Side-chain changes in a minibinder against a DUF4760 protein

The target was a DUF4760 domain-containing protein from Burkholderiales, possibly one domain of a larger chain. Its site ran along a helical surface, largely hydrophobic at one end and polar and charged at the other, beside a patch formed by a later helix.

Target sequence: MSVADLLQGASNVATAIAAVFTAFGAWAAVRQLRLLEQQSVTSFEDGLVDEYRDIAKDLPLDALLGLEMSAKDVANVLPVFYRYFDLCNQQVFLHKQGRIRADTWVLWKDGIESNLRRPAFARAWAEISARAIGDFDELRALCPPPQATAPKGAA

The binder had 91 residues, forming two helices joined by a loop.

Starting sequence: SKEKLKKIIAQIEAHIRFAEAQIKQYKAQIKALEDKLEEKEKEPNPFPPDDIPKYPKNQIKEAKPLKKPWEIVLKILKKILKAFKALLKAK

Structure prediction before any mutation:
Amino acid sequence: MSVADLLQGASNVATAIAAVFTAFGAWAAVRQLRLLEQQSVTSFEDGLVDEYRDIAKDLPLDALLGLEMSAKDVANVLPVFYRYFDLCNQQVFLHKQGRIRADTWVLWKDGIESNLRRPAFARAWAEISARAIGDFDELRALCPPPQATAPKGAA
Amino acid sequence: SKEKLKKIIAQIEAHIRFAEAQIKQYKAQIKALEDKLEEKEKEPNPFPPDDIPKYPKNQIKEAKPLKKPWEIVLKILKKILKAFKALLKAK
Repeated sequence: MSVADLLQGASNVATAIAAVFTAFGAWAAVRQLRLLEQQSVTSFEDGLVDEYRDIAKDLPLDALLGLEMSAKDVANVLPVFYRYFDLCNQQVFLHKQGRIRADTWVLWKDGIESNLRRPAFARAWAEISARAIGDFDELRALCPPPQATAPKGAA
Repeated sequence: SKEKLKKIIAQIEAHIRFAEAQIKQYKAQIKALEDKLEEKEKEPNPFPPDDIPKYPKNQIKEAKPLKKPWEIVLKILKKILKAFKALLKAK
């Protein structure tokens, strides 16, 4: 075997290595771009989940467990419920814009509807929706409050 | 010739440096995700444990398989480099 034959074989091997390395690099780059796209969407959704967790820390446990709360006890934490409904309204709005994955929205919609069936949440929603006219359009569409009557000083 | 072998060696060394950079990037990305997961697991949880955010776990699960092939490629390239350097030295 001549030196020229050895060098041609080495050159052929080097060319094959470069081709395989390039093809692998291109495949890996495409996979990395897809991973980064998924991380961007996931990071956005995680931020909204974090906001929910911060609000939930301030909600009374009785409300979260679905126990009855007196009107006075609900009124004492009404600002926390306001923040919750504001978050829910934002989530519905973002869903309508297509910014929330379908799988995530199924979970969030179920959670919103489940919470608003809980007695303390239902009372808070009735009170806030009646007083915050012009707000919460998206949440009102998803979870209509009781039919509005004019606020009245009942005797 | 010796010049052709030196060019081939330089190409393989460039591939090795690129693979090493890719491995370093994946290690840093995985480390960042692991730190985020640890931070999330330390947060107070008003609900049962299945409320722990799972998105960093999924991202780690997807990133690790991408790092492993680069590690295999790096090992192979280092063996090939050694063979080519031995061929050059034989001259």

All structures and binding effects described here were predicted by computation, not measured in a laboratory.

The first mutant changed proline 53 to tyrosine and tryptophan 70 to tyrosine, both in the binder's second helix. The proline had no steady partner, while the tryptophan lay against the target's Phe21, Phe24, Gly25 and Ala28. With these changes, the binder's predicted hold loosened, and the starting design stayed. The mutant could not be placed reliably on the target. Tyrosine may have covered that hydrophobic patch less fully, though neither change was tested alone.

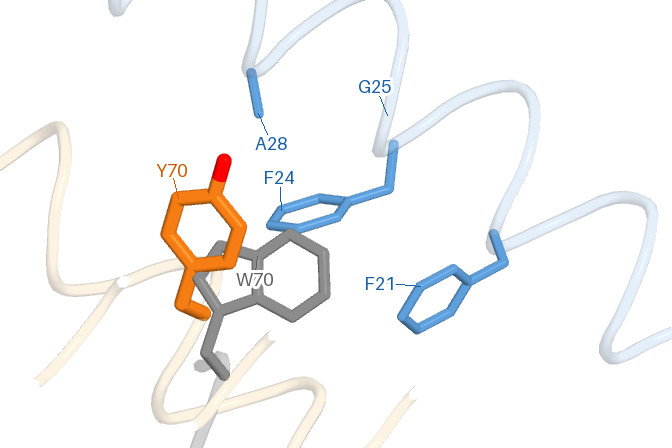
Tryptophan 70 (gray, the old side chain) to tyrosine (orange, the new one), with the target's Phe21, Phe24, Gly25 and Ala28 in blue. Dashes in these pictures mark polar contacts in a single prediction; some don't hold up in repeat predictions, and the text doesn't count them.

The next mutant changed glutamate 62 to valine, where the second helix rested on the target's Leu35. The computed affinity conferred by valine trailed that of the starting design. No dependable bound arrangement emerged. A short, branched side chain may have lacked glutamate's reach and suited the helix less well.

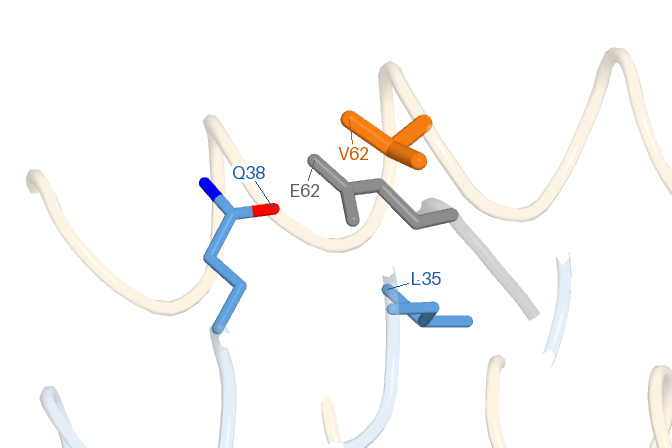
Glutamate 62 to valine, beside the target's Leu35 and Gln38.

Near the end of the same helix, leucine 87 to glutamate replaced a residue that only grazed the target's Ala10. Carrying it, the binder was expected to attach less firmly, and the change was dropped. Its placement was uncertain, but a charge probably sat poorly beside this nonpolar stretch of the target.

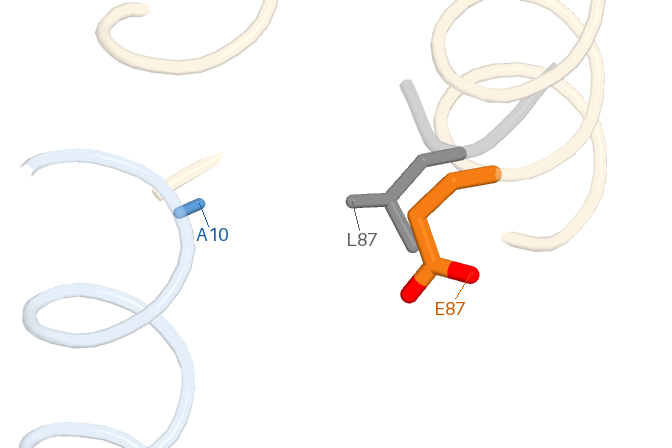
Leucine 87 to glutamate, near the target's Ala10.

Another second-helix mutant combined proline 56 to alanine with glutamate 62 to arginine. Only the glutamate had a steady partner, the target's Leu35. Within the binder, this pair greatly decreased predicted affinity and was discarded. No trustworthy contacts could be read. Arginine might have been repelled by the target's Arg31, but the alanine could also have contributed.

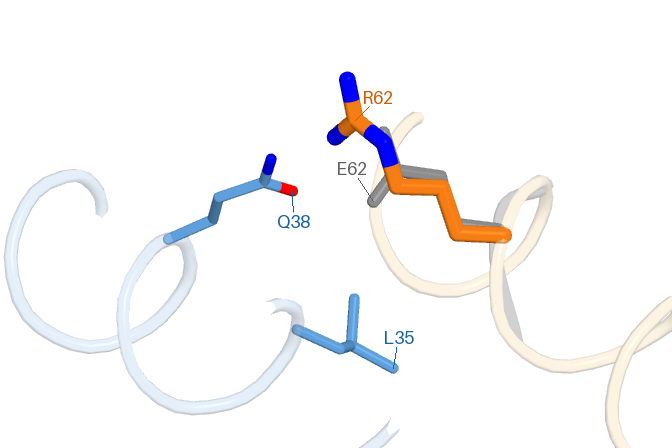
Glutamate 62 to arginine, overlaid on the earlier design's pose, with the target's Leu35 and Gln38.

Lysine 4 to asparagine, in the first helix, came with proline 44 to aspartate, in the loop. The lysine had brushed the target's Ser11, and the proline had no lasting contact. Modelled affinity following these changes, with the starting design as reference, was roughly maintained, and neither was kept. Neither new residue engaged the target steadily, suggesting that both were peripheral, although the binder's Pro53 now met the target's Leu107.

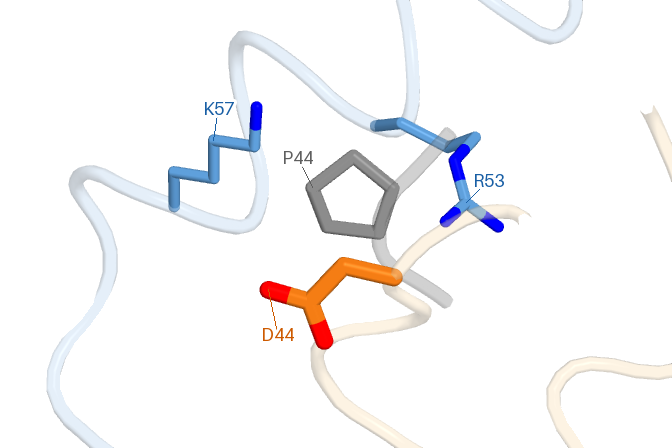
Proline 44 to aspartate, with the target's Arg53 and Lys57.

Tyrosine 55 to proline removed a second-helix side chain that lay against the target's Thr42 and Arg101 and hydrogen-bonded to Thr104. The predicted affinity of this mutant, set against the starting design, came out about even, and tyrosine stayed. Proline only skimmed the target's Asp46, while the binder's Glu62 gained contact with the target's Gln38. The contacts did not explain why the loss cost so little.

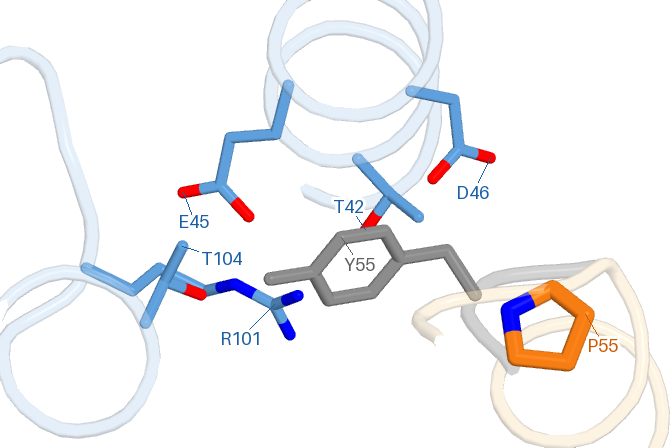
Tyrosine 55 to proline, among the target's Thr42, Glu45, Asp46, Arg101 and Thr104.

In the loop, proline 46 to leucine replaced a residue that scarcely reached the target's Ala56. With leucine, the modelled hold tightened, making this the best design so far. Leucine settled against the target's Arg53, the binder's Asp50 formed a salt bridge to that arginine, and the binder's Asp51 met the target's Leu107. Leucine can pack along arginine's hydrocarbon stem, but removing a rigid proline may also have let the loop fit better.

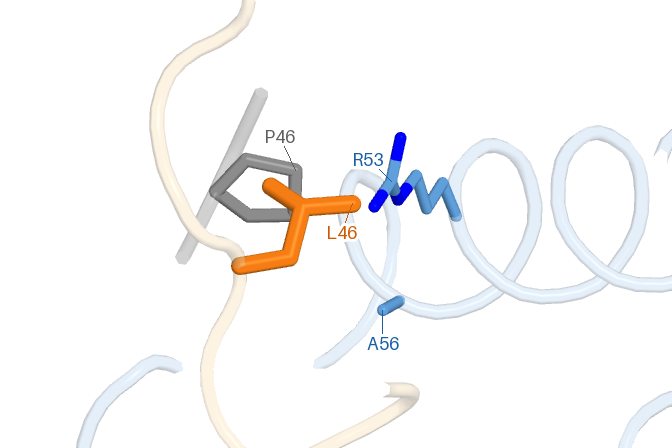
Proline 46 to leucine, beside the target's Arg53 and Ala56.

On that design came proline 65 to phenylalanine, in the second helix, and lysine 91 to isoleucine, at the chain's end. The proline had no regular partner, and the lysine grazed the target's Val3. The predicted affinity conferred by the pair exceeded that of the best design so far, and both were carried forward. Phenylalanine lightly touched the target's Trp27 and Arg31, and isoleucine its Val3 and Leu7. The binder's Glu62 gained a salt bridge to the target's Arg31, while its Lys40 lost one to the target's Asp50. A more regular helix or a more hydrophobic tip could have been responsible.

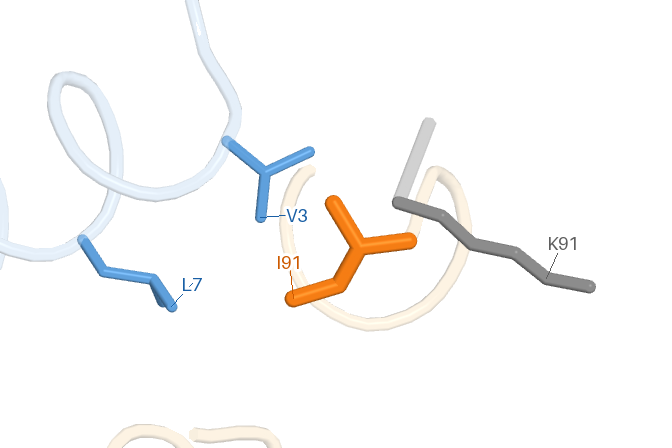
Lysine 91 to isoleucine, near the target's Val3 and Leu7.

Leucine 46 to serine was paired with isoleucine 80 to tyrosine, in the second helix. The old residues had rested on the target's Arg53 and Ile17, respectively. Carrying both changes, the binder was expected to attach about as firmly, and neither was adopted. Serine made no steady contact, whereas tyrosine spanned the target's Val13 and Ile17. Perhaps a loss and a gain cancelled, or position 46 mainly benefited from being free of proline.

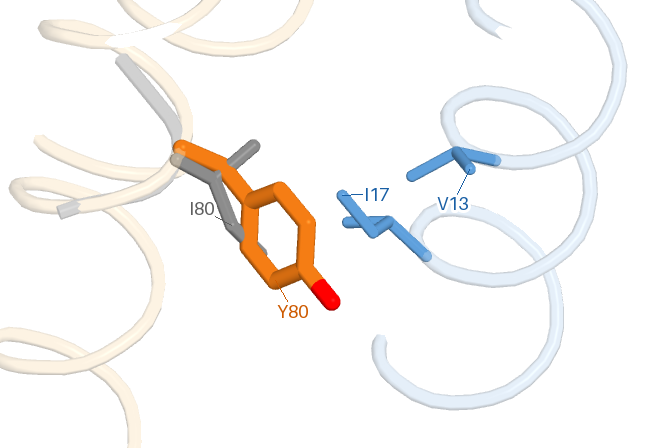
Isoleucine 80 to tyrosine, with the target's Val13 and Ile17.

The next mutant changed phenylalanine 47 to valine, proline 69 to arginine and isoleucine 91 to tryptophan. The loop's phenylalanine had packed against the target's Tyr52 and Leu64, with a backbone hydrogen bond to Tyr52. The second-helix proline lay on the target's Phe24, and the isoleucine brushed its Val3 and Leu7. Together, the changes sharply decreased computed affinity and were rejected. No reliable complex was obtained. Lost aromatic packing and a charge beside a hydrophobic patch were both plausible causes.

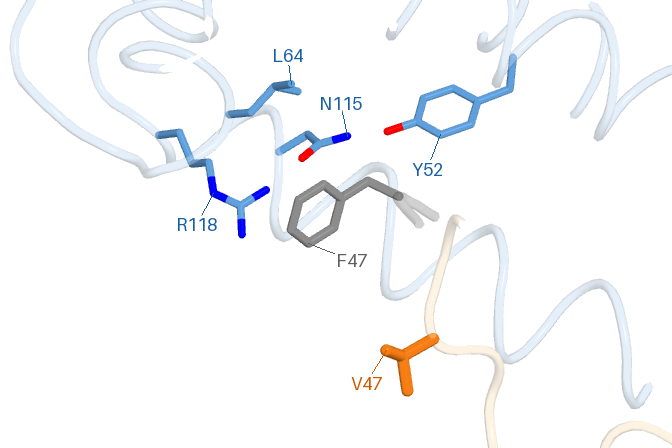
Phenylalanine 47 to valine, overlaid on the earlier design's pose, with the target's Tyr52, Leu64, Asn115 and Arg118.

In the first helix, histidine 15 to leucine accompanied lysine 36 to histidine. The old histidine lay against the target's Phe21, and the lysine formed a salt bridge with its Asp46. Predicted affinity following these changes increased over the best design so far, and both were kept. Leucine still met Phe21, and the new histidine hydrogen-bonded to Asp46. The binder's Lys40 switched its salt bridge from the target's Asp46 to the target's Asp50, so the benefit may have come from rearranged charges or from nonpolar packing.

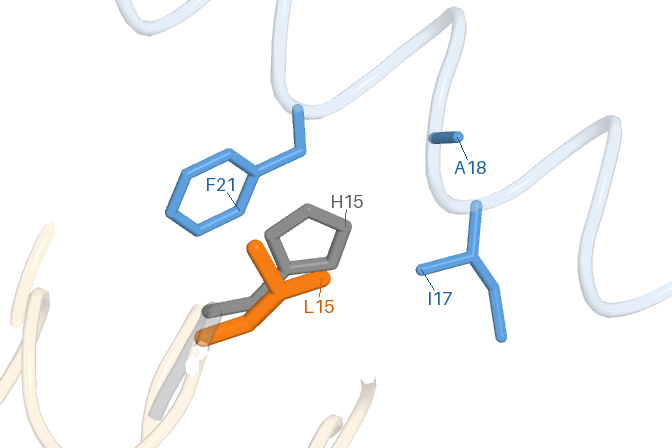
Histidine 15 to leucine, with the target's Ile17, Ala18 and Phe21.

Leucine 15 to histidine, a reversal, was then combined with aspartate 51 to proline and proline 56 to leucine, early in the second helix. The leucine had touched the target's Phe21, the aspartate had paired with its Arg53, and the proline had no steady partner. This mutant's modelled affinity came out ahead, and it became the best design so far. Histidine kept the Phe21 contact, the new proline sat on the target's Thr104 and Leu107, and the new leucine grazed its Thr42. Proline often suits a helix's first turn better than its interior, which may have helped, though no change was isolated.

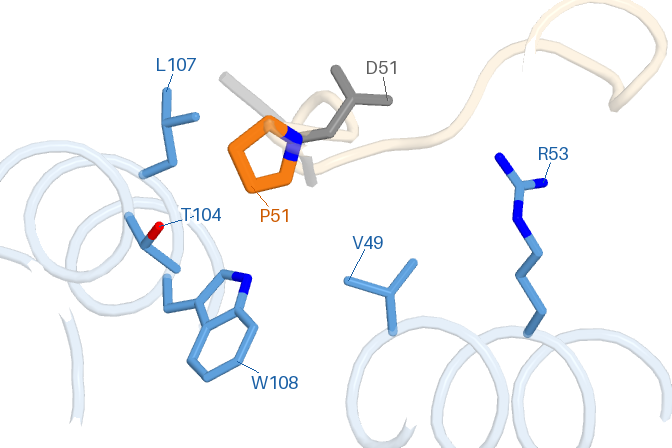
Aspartate 51 to proline, among the target's Val49, Arg53, Thr104, Leu107 and Trp108.

Aspartate 50 to serine and isoleucine 52 to asparagine altered the junction of loop and second helix. The aspartate had bridged to the target's Arg53 while lying near its like-charged Asp46, and the isoleucine had packed against its Thr42, Glu45 and Asp46. With these changes, the predicted hold loosened greatly, and both were dropped. Serine just reached the target's Leu107, and asparagine hydrogen-bonded to its Asp46. That bond apparently could not repay the lost salt bridge and nonpolar packing.

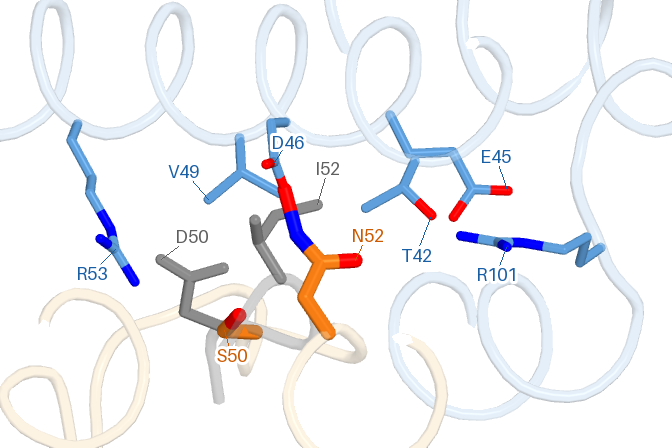
Isoleucine 52 to asparagine and aspartate 50 to serine, with the target's Thr42, Glu45, Asp46 and Arg53.

Tyrosine 55 to valine revisited a side chain that now lay on the target's Arg101 and hydrogen-bonded to its Thr104. The computed affinity conferred by valine trailed that of the best design so far, so tyrosine remained. Valine touched the target's Thr42 and Arg101 without the hydrogen bonding, and the binder's Pro49 and Pro51 lost contact with the target's Leu107. Since proline had been tolerated here earlier, tyrosine's value probably depended on its surroundings or its replacement.

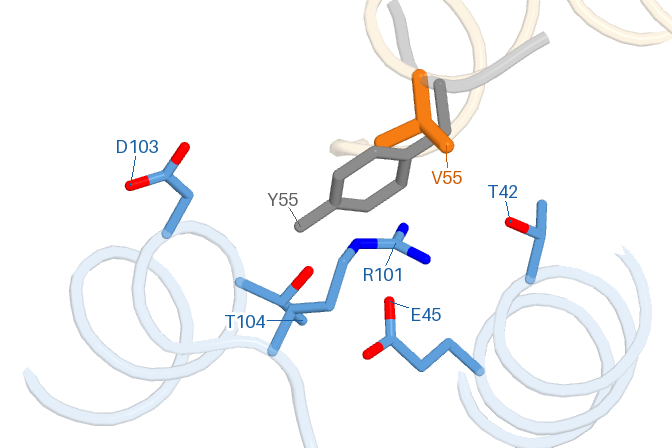
Tyrosine 55 to valine, near the target's Thr42, Arg101 and Thr104.

Phenylalanine 47 to valine returned alongside isoleucine 52 to histidine and leucine 66 to asparagine. By now the phenylalanine lay on the target's Gly111 and Ser114, keeping its backbone bond to Tyr52. The isoleucine met the target's Thr42, Glu45 and Asp46, and the mid-helix leucine its Trp27 and Arg31. Carrying all three changes, the binder was expected to attach less firmly, and none was retained. Valine had no steady contact, while histidine and asparagine hydrogen-bonded to the target's Glu45 and Arg31, respectively. Again, new polar bonds seemed a poor trade for hydrophobic packing, though the blame could not be divided.

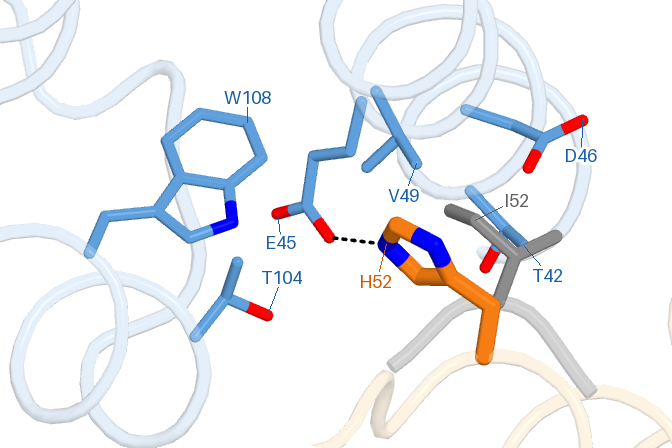
Isoleucine 52 to histidine, with the target's Thr42, Glu45 and Asp46.

Proline 69 to valine changed a second-helix residue resting on the target's Phe24. Within the binder, this change did not appreciably alter predicted affinity, and proline stayed. Valine met the same ring, suggesting that either small nonpolar side chain could serve.

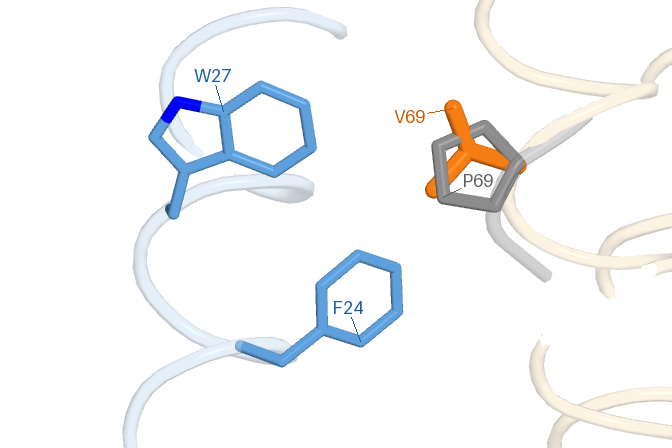
Proline 69 to valine, beside the target's Phe24 and Trp27.

Lysine 40 to arginine exchanged a first-helix residue that formed salt bridges with the target's Asp46 and Asp50, close to its Arg53. Modelled affinity following the change, with the best design so far as reference, was about maintained, and lysine stayed. Arginine made the same bridges, so the shared positive charge probably mattered more than shape.

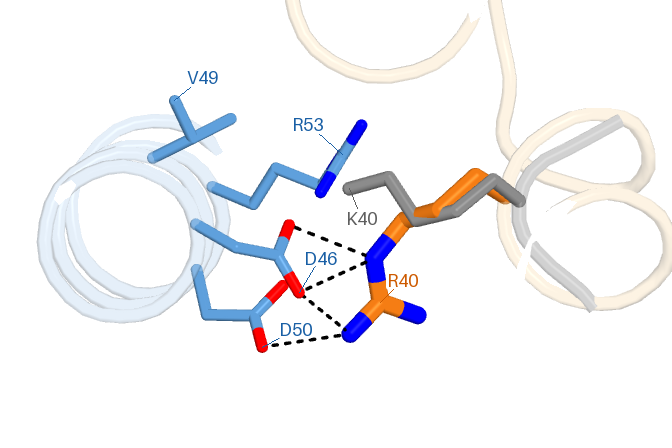
Lysine 40 to arginine, with the target's Asp46, Val49, Asp50 and Arg53.

The best design overall was predicted to bind far better than the start. It carried lysine 36 to histidine, proline 46 to leucine, aspartate 51 to proline, proline 56 to leucine, proline 65 to phenylalanine and lysine 91 to isoleucine.

Final sequence: SKEKLKKIIAQIEAHIRFAEAQIKQYKAQIKALEDHLEEKEKEPNLFPPDPIPKYLKNQIKEAKFLKKPWEIVLKILKKILKAFKALLKAI

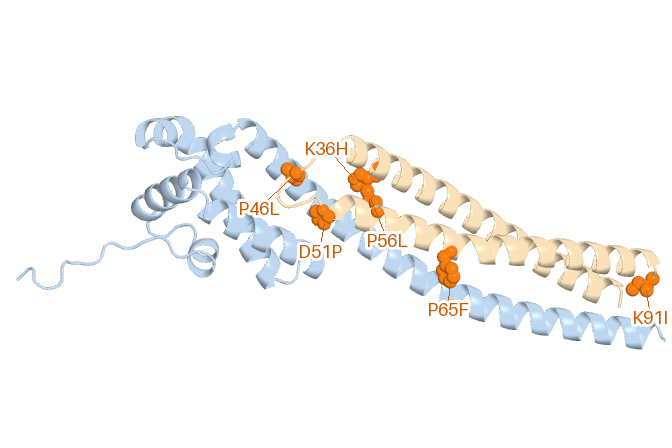
The final complex, with the target pale blue, the binder pale orange and side chains that differ from the start as orange spheres.

Along the target's hydrophobic stretch, from Val3 to Ala28, the predictions favored a nonpolar binder face: Trp70 against the target's Phe21 and Phe24, a small nonpolar residue at 69, and hydrophobic side chains at 66, 80, 87 and 91, supported by the untested Val73, Leu77 and Phe84. Along the polar stretch, they favored the binder's Glu62 near the target's Arg31 and Leu35, a hydrogen-bonding residue at 36, and lysine or arginine at 40 facing the target's aspartates.

Around the binder's loop, the favored design combined Leu46, Phe47, Pro51 and Ile52 for packing, Asp50 to pair with the target's Arg53, and Tyr55 to bond with the target's Thr104. The predictions leaned against proline at binder positions 46, 56 and 65, valine or arginine at 62, charges at 69 and 87, and trading hydrophobic packing for hydrogen bonds. Preferences drawn from grouped changes remained less certain than those tested singly.